# Side-chain changes in a minibinder against a phosphotransferase IIB subunit

The target was the lactose/cellobiose-specific IIB subunit of a phosphotransferase system from Halanaerobiales.

Target sequence: MKILLVCNAGMSTSLLVEKMKEAAENRELDILINAVSCGKFEDSFEEYDVVLLGPQIKYKEKSMRKIAEAKGTALDVVDSAAYGMVDGEKALDQAIQLVKQ

Starting minibinder: GSSPWWYLATFYYDEEEKTIWLLAEGRGVIEEKVDETVSPDEAEKIVKKLIEEAERKGFKEIARDLRKVLEGVREVKRVGKAEPIHIYYYRKKQ

Here is the predicted structure of the unmutated complex.
Amino acid sequence: MKILLVCNAGMSTSLLVEKMKEAAENRELDILINAVSCGKFEDSFEEYDVVLLGPQIKYKEKSMRKIAEAKGTALDVVDSAAYGMVDGEKALDQAIQLVKQ
Amino acid sequence: GSSPWWYLATFYYDEEEKTIWLLAEGRGVIEEKVDETVSPDEAEKIVKKLIEEAERKGFKEIARDLRKVLEGVREVKRVGKAEPIHIYYYRKKQ
């Protein structure tokens, strides 16, 4: 499974990606997790099964969802409290649930 | 500090809708979550309240960053546009 995180800035995104990778490793899941800035979203998202948006760019959700879903890619916004406390387990769970539907 | 505190905030002006989206949430800084799409006038009232609370609780750098948000709201009212502003602190004492 391939997860793409899209955010406004790299610092908190990098730490969340690390925590999500740790959660995937602890569960022995074969999951690729990468992050890009908003400007790279359109060029990147098709390689992934699911897109998670950082809460600070929630205002882009509708436009990005339209683009992603037109290609069959699931998209959701990370819960702001989970993002703020860097909850990799919750973010990973959110992505997995989107793929399973 | 040693406490597990964090603060996350965003200011975004939607030029088409002429509305401001404010996100502000944290542990140890804000008593309630702010996640509202409002007029520039209402946004100014909300941001002033957030500044006062951050100052009262001793978070001087967060208050300073929120004053930049207030400038953004006032810029919207003056010229009808402003760049987004994002604030994030994690475990840093202010």
């Amino acid at each position: 499974m391939k997860i793409l995180l899209v955010c406004n800035a790299g610092m908190s995104t990098s730490l969340l990606v690390e925590k999500m990778k740790e959660a995937a490793e602890n569960r022995e899941l074969d999951i690729l997790i990468n992050a890009v800035s908003c400007g790279k979203f359109e060029d990147s998202f098709e390689e992934y099964d699911v897109v998670l948006l950082g809460p600070q760019i929630k205002y882009k959700e509708k436009s990005m969802r339209k683009i992603a879903e037109a290609k069959g890619t699931a998209l959701d916004v990370v819960d702001s409290a989970a993002y703020g406390m860097v909850d990799g387990e919750k973010a990973l769970d959110q992505a997995i649930q989107l793929v399973k539907q | 500090g040693s406490s597990p505190w964090w603060y996350l905030a965003t200011f975004y002006y939607d030029e088409e809708e002429k509305t401001i989206w404010l996100l502000a949430e944290g542990r140890g800084v804000i008593e309630e979550k702010v996640d509202e799409t409002v007029s520039p006038d209402e946004a100014e009232k909300i941001v002033k309240k957030l500044i006062e609370e951050a100052e009262r609780k001793g978070f001087k750098e967060i208050a300073r960053d929120l004053r930049k948000v207030l400038e953004g709201v006032r810029e919207v009212k003056r010229v009808g546009k402003a760049e987004p502003i994002h604030i994030y602190y994690y475990r840093k004492k202010q």

All structures and outcomes below were predicted computationally, and none was measured in an experiment.

## Contacts with the target's helices

Trial 1 introduced Y12F+K33L into the starting binder, the first template. Y12, on strand 1, had packed against target Y59, and loop residue K33 had hydrogen-bonded to target S80. Predicted affinity fell sharply, and the template was kept. No reliable binding mode emerged. Both changes removed polar groups, and leucine could not have reproduced the S80 bond.

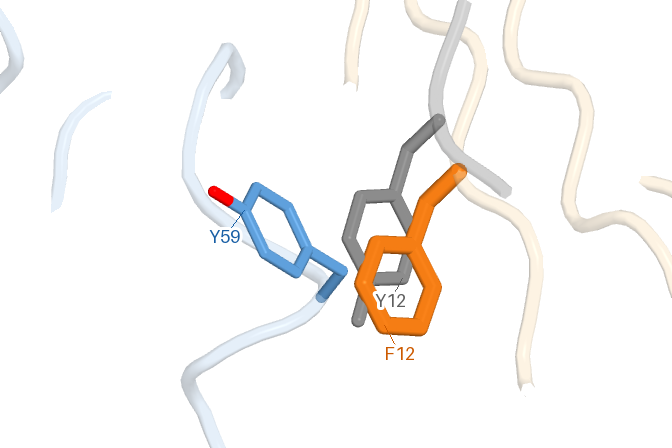
Y12F beside target Y59, with the old side chain in gray, the new one in orange and target residues in blue. Here and below, any dashes link polar atoms that lie close in one sampled model; the discussion ignores those that don't recur across predictions.

Trial 2 made W6F+W21F. Loop residue W6 had rested on target A81, G84 and M85, and W21, on strand 2, on target Q56, K58 and Y59. The pair was predicted to improve binding and became the template. F6 kept the same partners, while F21 gave up only Q56. Binder T10 gained packing on target Y59, and binder E25 on target S80. Smaller rings may have let the sheet sit closer.

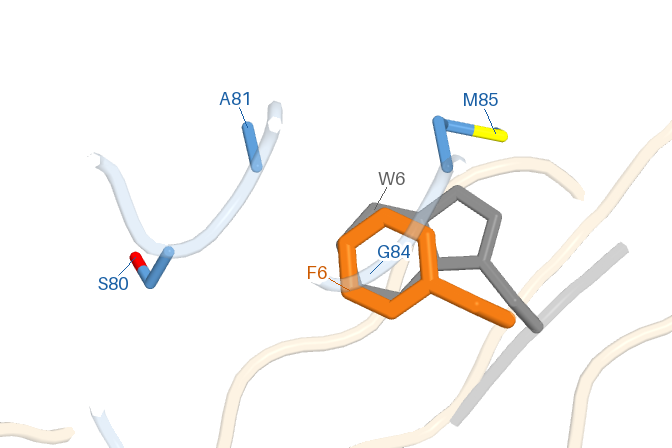
W6F with target S80, A81, G84 and M85.

Trial 3 combined F6I+L23Q. F6 had covered target A81, G84 and M85, and L23, on strand 2, had touched target P55 and Q56. The calculation strongly disfavored the pair, which was dropped. The binder could not be placed with confidence. Losing a flat ring, or putting an amide against the nonpolar proline, could have weakened the packing.

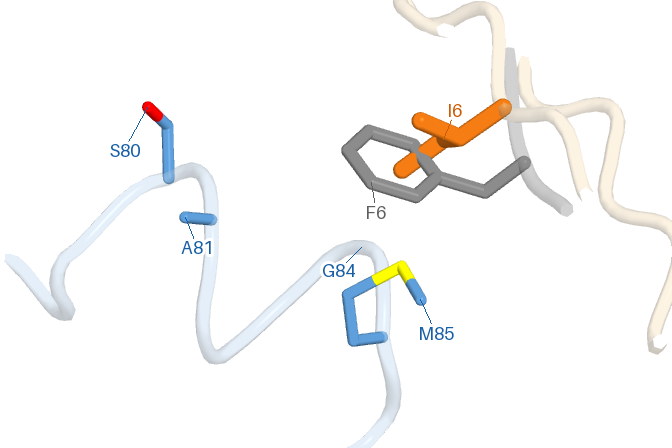
F6I with target S80, A81, G84 and M85.

## Around the target's P55–Q56 loop

Trial 4 tested L8I+R27K. L8, on strand 1, had packed against target P55, Q56 and Y83, whereas loop residue R27 had only grazed target A81 and M85. Predicted affinity decreased, and the template stood. K27 packed on M85, but I8 lost P55, and binder E25 lost its packing on target S80. Isoleucine branches nearer the backbone and may have filled this site less well.

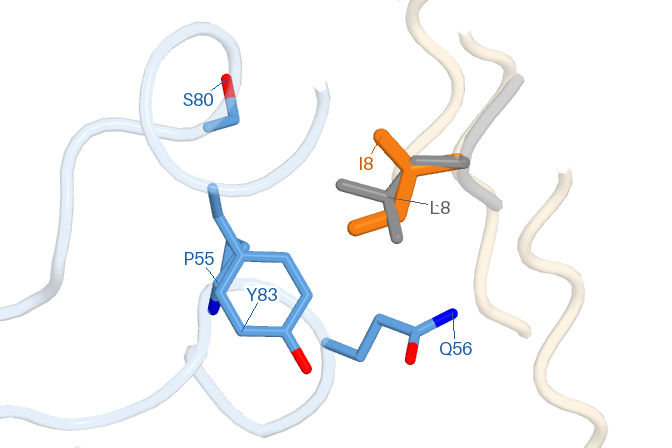
L8I with target P55, Q56, S80 and Y83.

Trial 5 paired F6W+T10S. F6 had lain on target A81, G84 and M85. T10, on strand 1, had hydrogen-bonded to the backbone of target Q56 and packed on Q56 and Y59. The changes were predicted to destabilize the complex and were discarded. W6 kept the same partners, and S10 kept the bond but lost Y59, plausibly for lack of threonine's methyl group. Binder H86 gained a hydrogen bond to target Y59, while binder E25 lost packing on target S80.

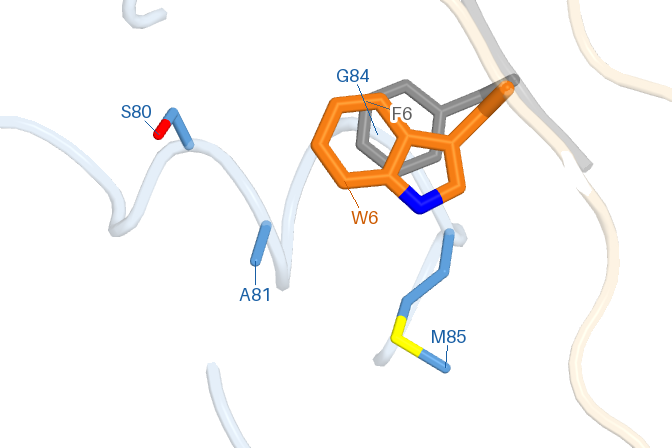
F6W with target S80, A81, G84 and M85.

Trial 6 altered the same positions with F6L+T10N, replacing the ring on target A81, G84 and M85 and the threonine against target Q56 and Y59. Predicted affinity fell steeply, so neither change was retained. No dependable arrangement of the complex was found. As in trial 3, position 6 had lost its aromatic face, although the longer, more polar N10 could also have been responsible.

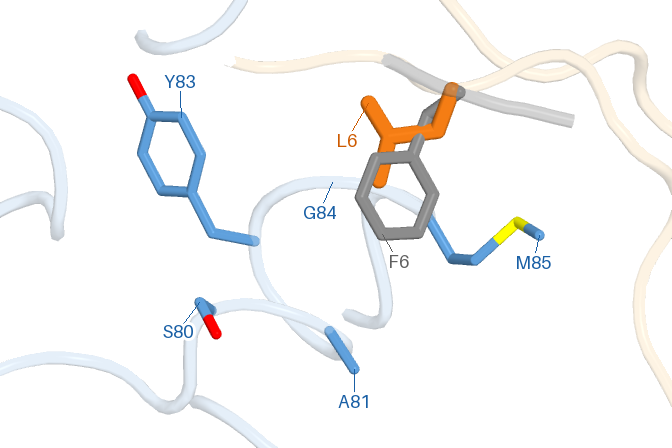
F6L laid onto the template's pose, with target S80, A81, Y83, G84 and M85.

## The binder's sheet against target Q56, K58 and Y59

Trial 7 made A9V+F21H. The backbone of A9, on strand 1, had hydrogen-bonded to target Q56, and F21 had packed on target K58 and Y59. The calculation disfavored the pair, leaving the template unchanged. Neither new residue held a steady contact. Binder F6 lost target A81, and binder L8 lost target P55 and Q56. New contacts, including a salt bridge from binder E17 to target K62, suggested that the binder had shifted.

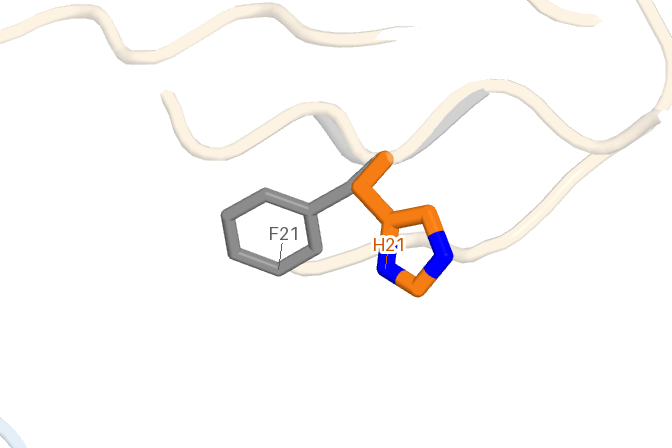
F21H, with the old binder laid onto the new pose and no target residue close enough to be drawn.

Trial 8 introduced L8N+F21W. L8 had contacted target P55, Q56 and Y83, and F21 target K58 and Y59. This variant was predicted to impair binding severely and was set aside. Its position on the target was uncertain. Because the starting binder had accommodated W21, the likelier cause was the polar asparagine between the target's proline and tyrosine rings.

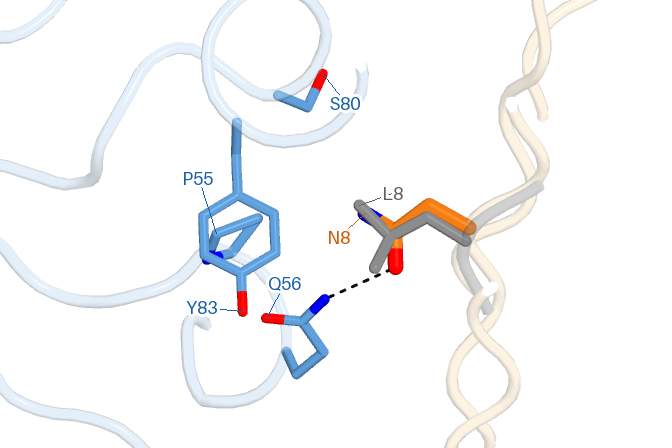
L8N with target P55, Q56, S80 and Y83.

Trial 9 tested F21E+I87A. F21 had lain against target K58 and Y59, and I87, on strand 4, had bonded to target Q56 through its backbone. Predicted affinity decreased greatly, and the template was kept. No trustworthy pose resulted. Glutamate could in principle pair with K58, but it offered little nonpolar surface to Y59. Alanine might also have supported strand 4 less well.

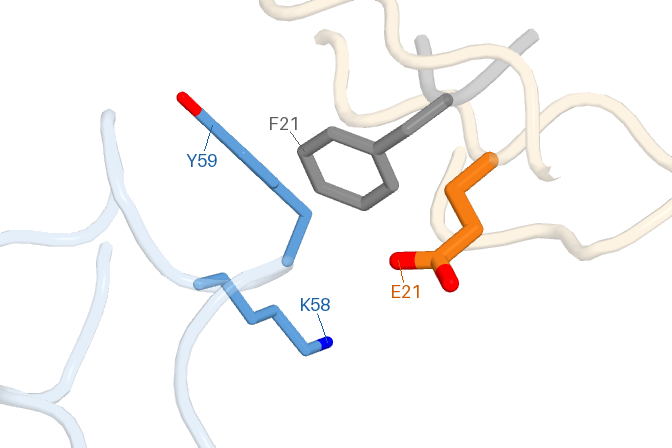
F21E with target K58 and Y59.

Trial 10 combined F21L+R27V, exchanging the ring on target K58 and Y59 and the arginine that brushed target A81 and M85. The pair was predicted to destabilize the complex substantially and was not adopted. L21 kept both partners, and V27 packed on M85. However, binder L8 left target P55, Q56 and Y83 for S80, and binder H86 gained a hydrogen bond to the target's Q56 backbone. The sheet appeared to have moved.

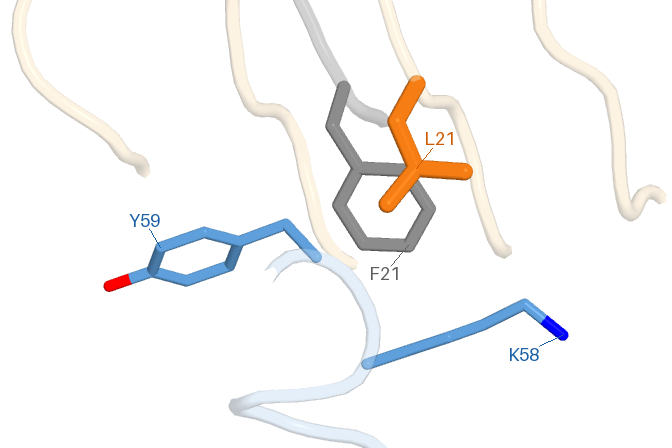
F21L with target K58 and Y59.

## The Q56 loop and the S12–G84 surface

Trial 11 made A9D+Y88F. A9 had formed a backbone hydrogen bond to target Q56. Y88, on strand 4, had packed on target S12 and G84 and hydrogen-bonded to the G84 backbone. The calculation heavily disfavored the variant, and it was dropped. No clear binding mode remained. Phenylalanine lacked the hydroxyl for the G84 bond, and aspartate, a poor strand former, may have distorted strand 1.

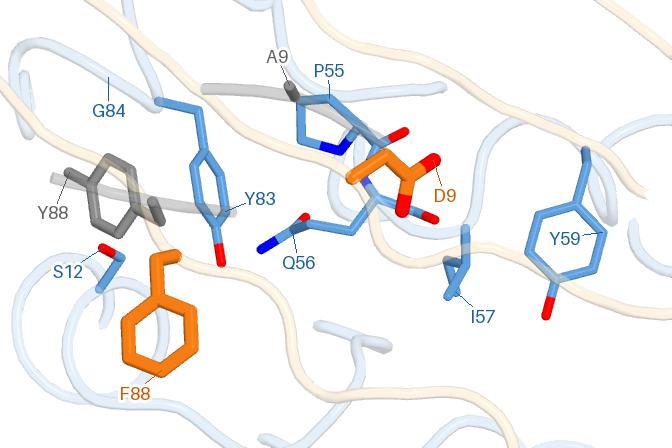
Y88F and A9D with target S12, P55, Q56, I57, Y59, Y83 and G84.

Trial 12 introduced A9N+T10Q. Both original residues had hydrogen-bonded to target Q56, and T10 had also packed on Q56 and Y59. Predicted affinity fell by a wide margin, and the template stood. The binder had no reliable placement. Larger side chains may have crowded the close approach that these bonds required.

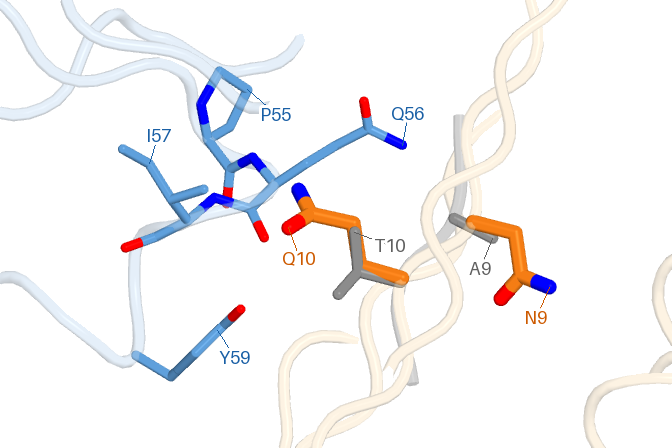
T10Q and A9N laid onto the template's pose, with target P55, Q56, I57 and Y59.

## The flanks at target Y59 and M85

Trial 13 paired F21L+R27K. F21 had packed on target K58 and Y59, while R27 had made only glancing contact with target A81 and M85. The changes were predicted to impair binding greatly and were discarded. Both new residues kept these contacts, but binder L8 traded target Y83 for S80, A9 lost its bond to target Q56, and T10 lost target Y59. Together with trial 10, this suggested that leucine could reach the ring's partners without holding the sheet in place.

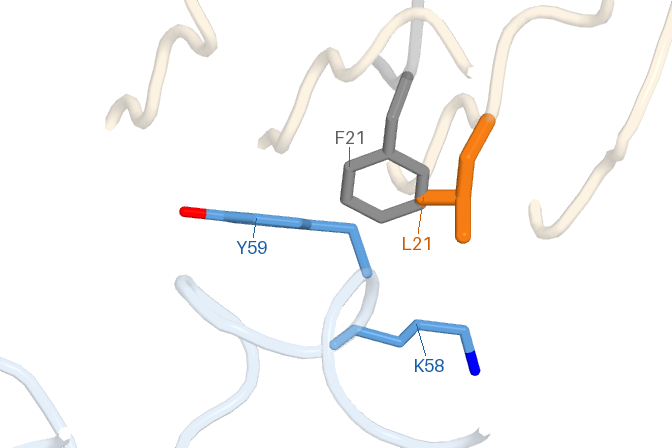
F21L with target K58 and Y59.

Trial 14 tested Y12K+Y88E. Y12 had rested on target Y59, and Y88 had packed on target S12 and G84 and bonded to the latter's backbone. A large decrease in predicted affinity followed, and the template was retained. The complex could not be modelled with confidence. Flexible, charged side chains were probably poor substitutes for rings on these uncharged target residues.

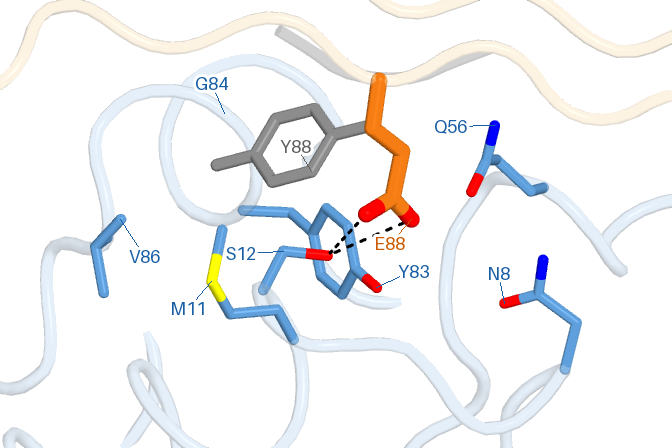
Y88E with target N8, M11, S12, Q56, Y83, G84 and V86.

Trial 15 made W5Y+F21E. Loop residue W5 had only skimmed target M85, whereas F21 had packed on target K58 and Y59. The pair was strongly disfavored by the calculation and was not kept. As in trial 9, no convincing pose emerged. The shared E21 was the likelier cause, although it was never tested alone.

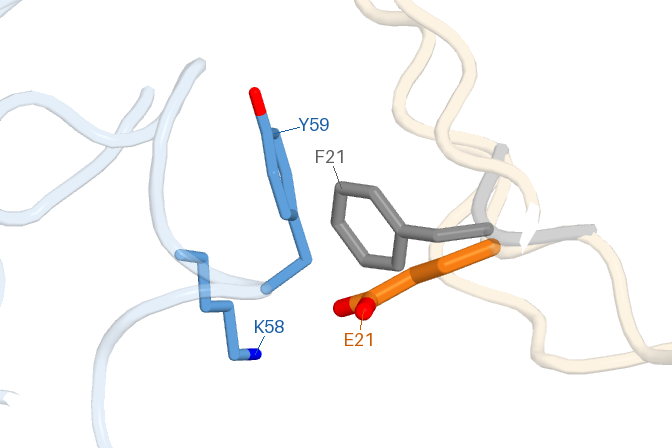
F21E laid onto the template's pose, with target K58 and Y59.

## Along target S80–V86 and beyond

Trial 16 combined E25V+Y90R. E25, on strand 2, had hydrogen-bonded to target S80 and packed on S80 and A81. Loop residue Y90 had packed on target M85 and V86. Predicted affinity rose, and the variant became the template. V25 touched only S80, and R90 only V86, so the contacts did not explain the gain. Valine's preference for strands may have helped.

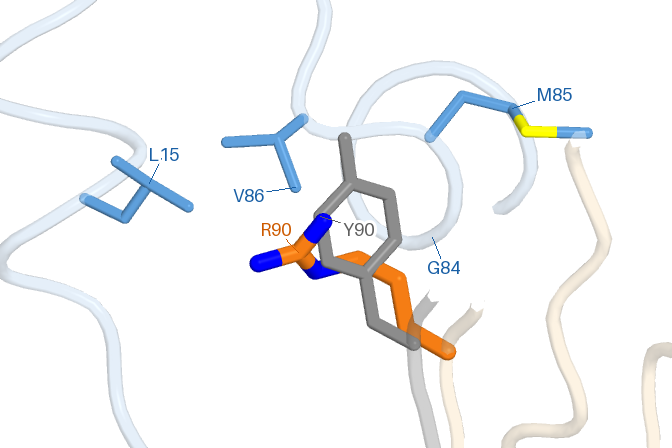
Y90R with target L15, G84, M85 and V86.

Trial 17 introduced F6W+F21Y. F6 had covered target A81, G84 and M85, and F21 target K58 and Y59. The changes were predicted to impair binding, so the template stood. W6 also reached target S80, and binder L8 and H86 gained contacts. However, Y21 lost K58, and binder A9 lost its backbone bond to target Q56. The bulkier side chains may have displaced the sheet.

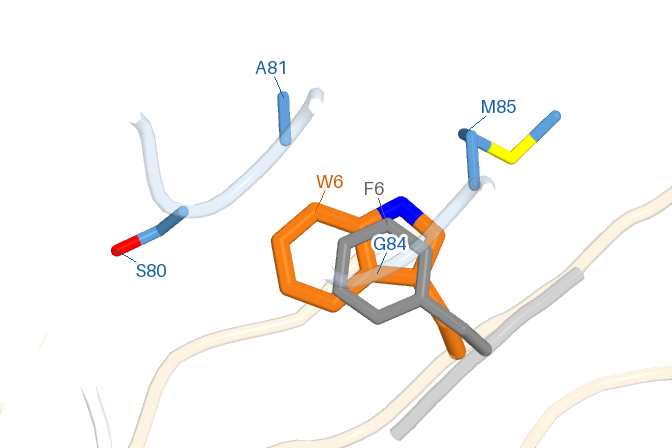
F6W with target S80, A81, G84 and M85.

Trial 18 tested Y7F+K93P. Neither Y7, on strand 1, nor K93, in the terminal loop, had made steady contact with the target. The pair was predicted to stabilize the complex and was carried forward. Neither new residue made steady contact either. Binder T10 switched its hydrogen bond from the backbone of target Q56 to the side chain and lost target Y59, while binder L8 lost target P55. These shifts did not explain the gain, which may have arisen within the binder's own fold.

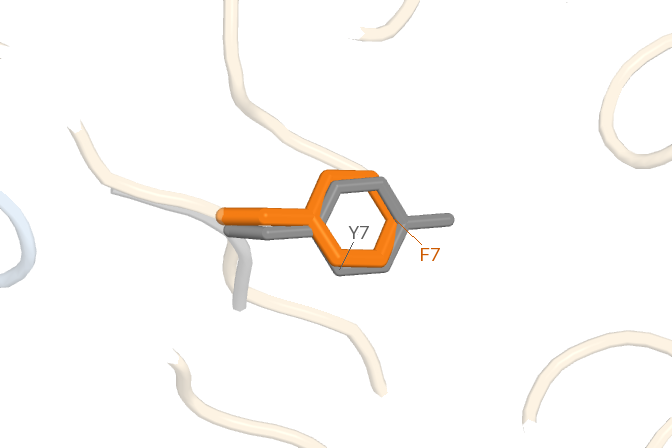
Y7F, with no target residue close enough to be drawn.

## The resulting interface

The best design came from trial 18 and carried W6F+Y7F+W21F+E25V+Y90R+K93P. The calculation strongly favored it over the starting binder, and its interface was predicted with confidence.

Final minibinder: GSSPWFFLATFYYDEEEKTIFLLAVGRGVIEEKVDETVSPDEAEKIVKKLIEEAERKGFKEIARDLRKVLEGVREVKRVGKAEPIHIYYRRKPQ

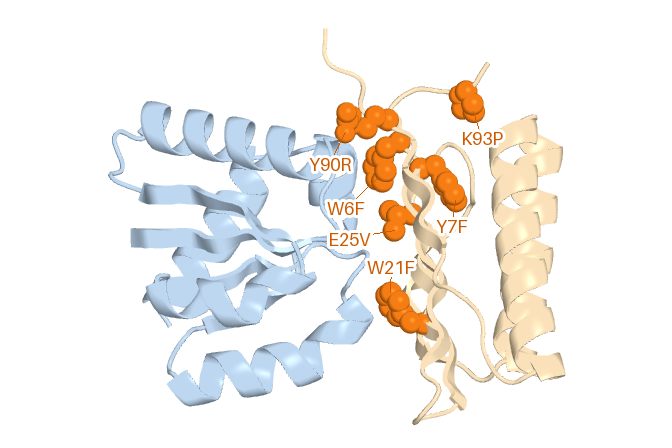
The final complex, with the target in pale blue, the binder in pale orange and side chains that differ from the start as orange spheres.

Because changes came in pairs, the preferences at single positions remained inferences. The predictions favored a sheet anchored on target Q56 by hydrogen bonds from the backbones of binder A9 and I87 and from T10. Alanine at 9 and threonine at 10 suited this close approach, while binder L8 and L23 supplied nonpolar packing around target P55, Q56 and Y83.

On the flanks, the predictions favored aromatic rings: binder F6 on target A81, G84 and M85, F21 on target K58 and Y59, and Y12 on target Y59. Binder Y88 combined packing on target S12, Y83 and G84 with hydrogen bonds to the backbone of the last two. Binder D35 formed a salt bridge with target K58, and H86 a hydrogen bond with target N8, but neither was varied.

The predictions argued against aliphatic or bulkier replacements for F6 and F21, charged residues at 12, 21 or 88, amides at 8 or 23, larger residues at 9 or 10, and removal of the Y88 hydroxyl.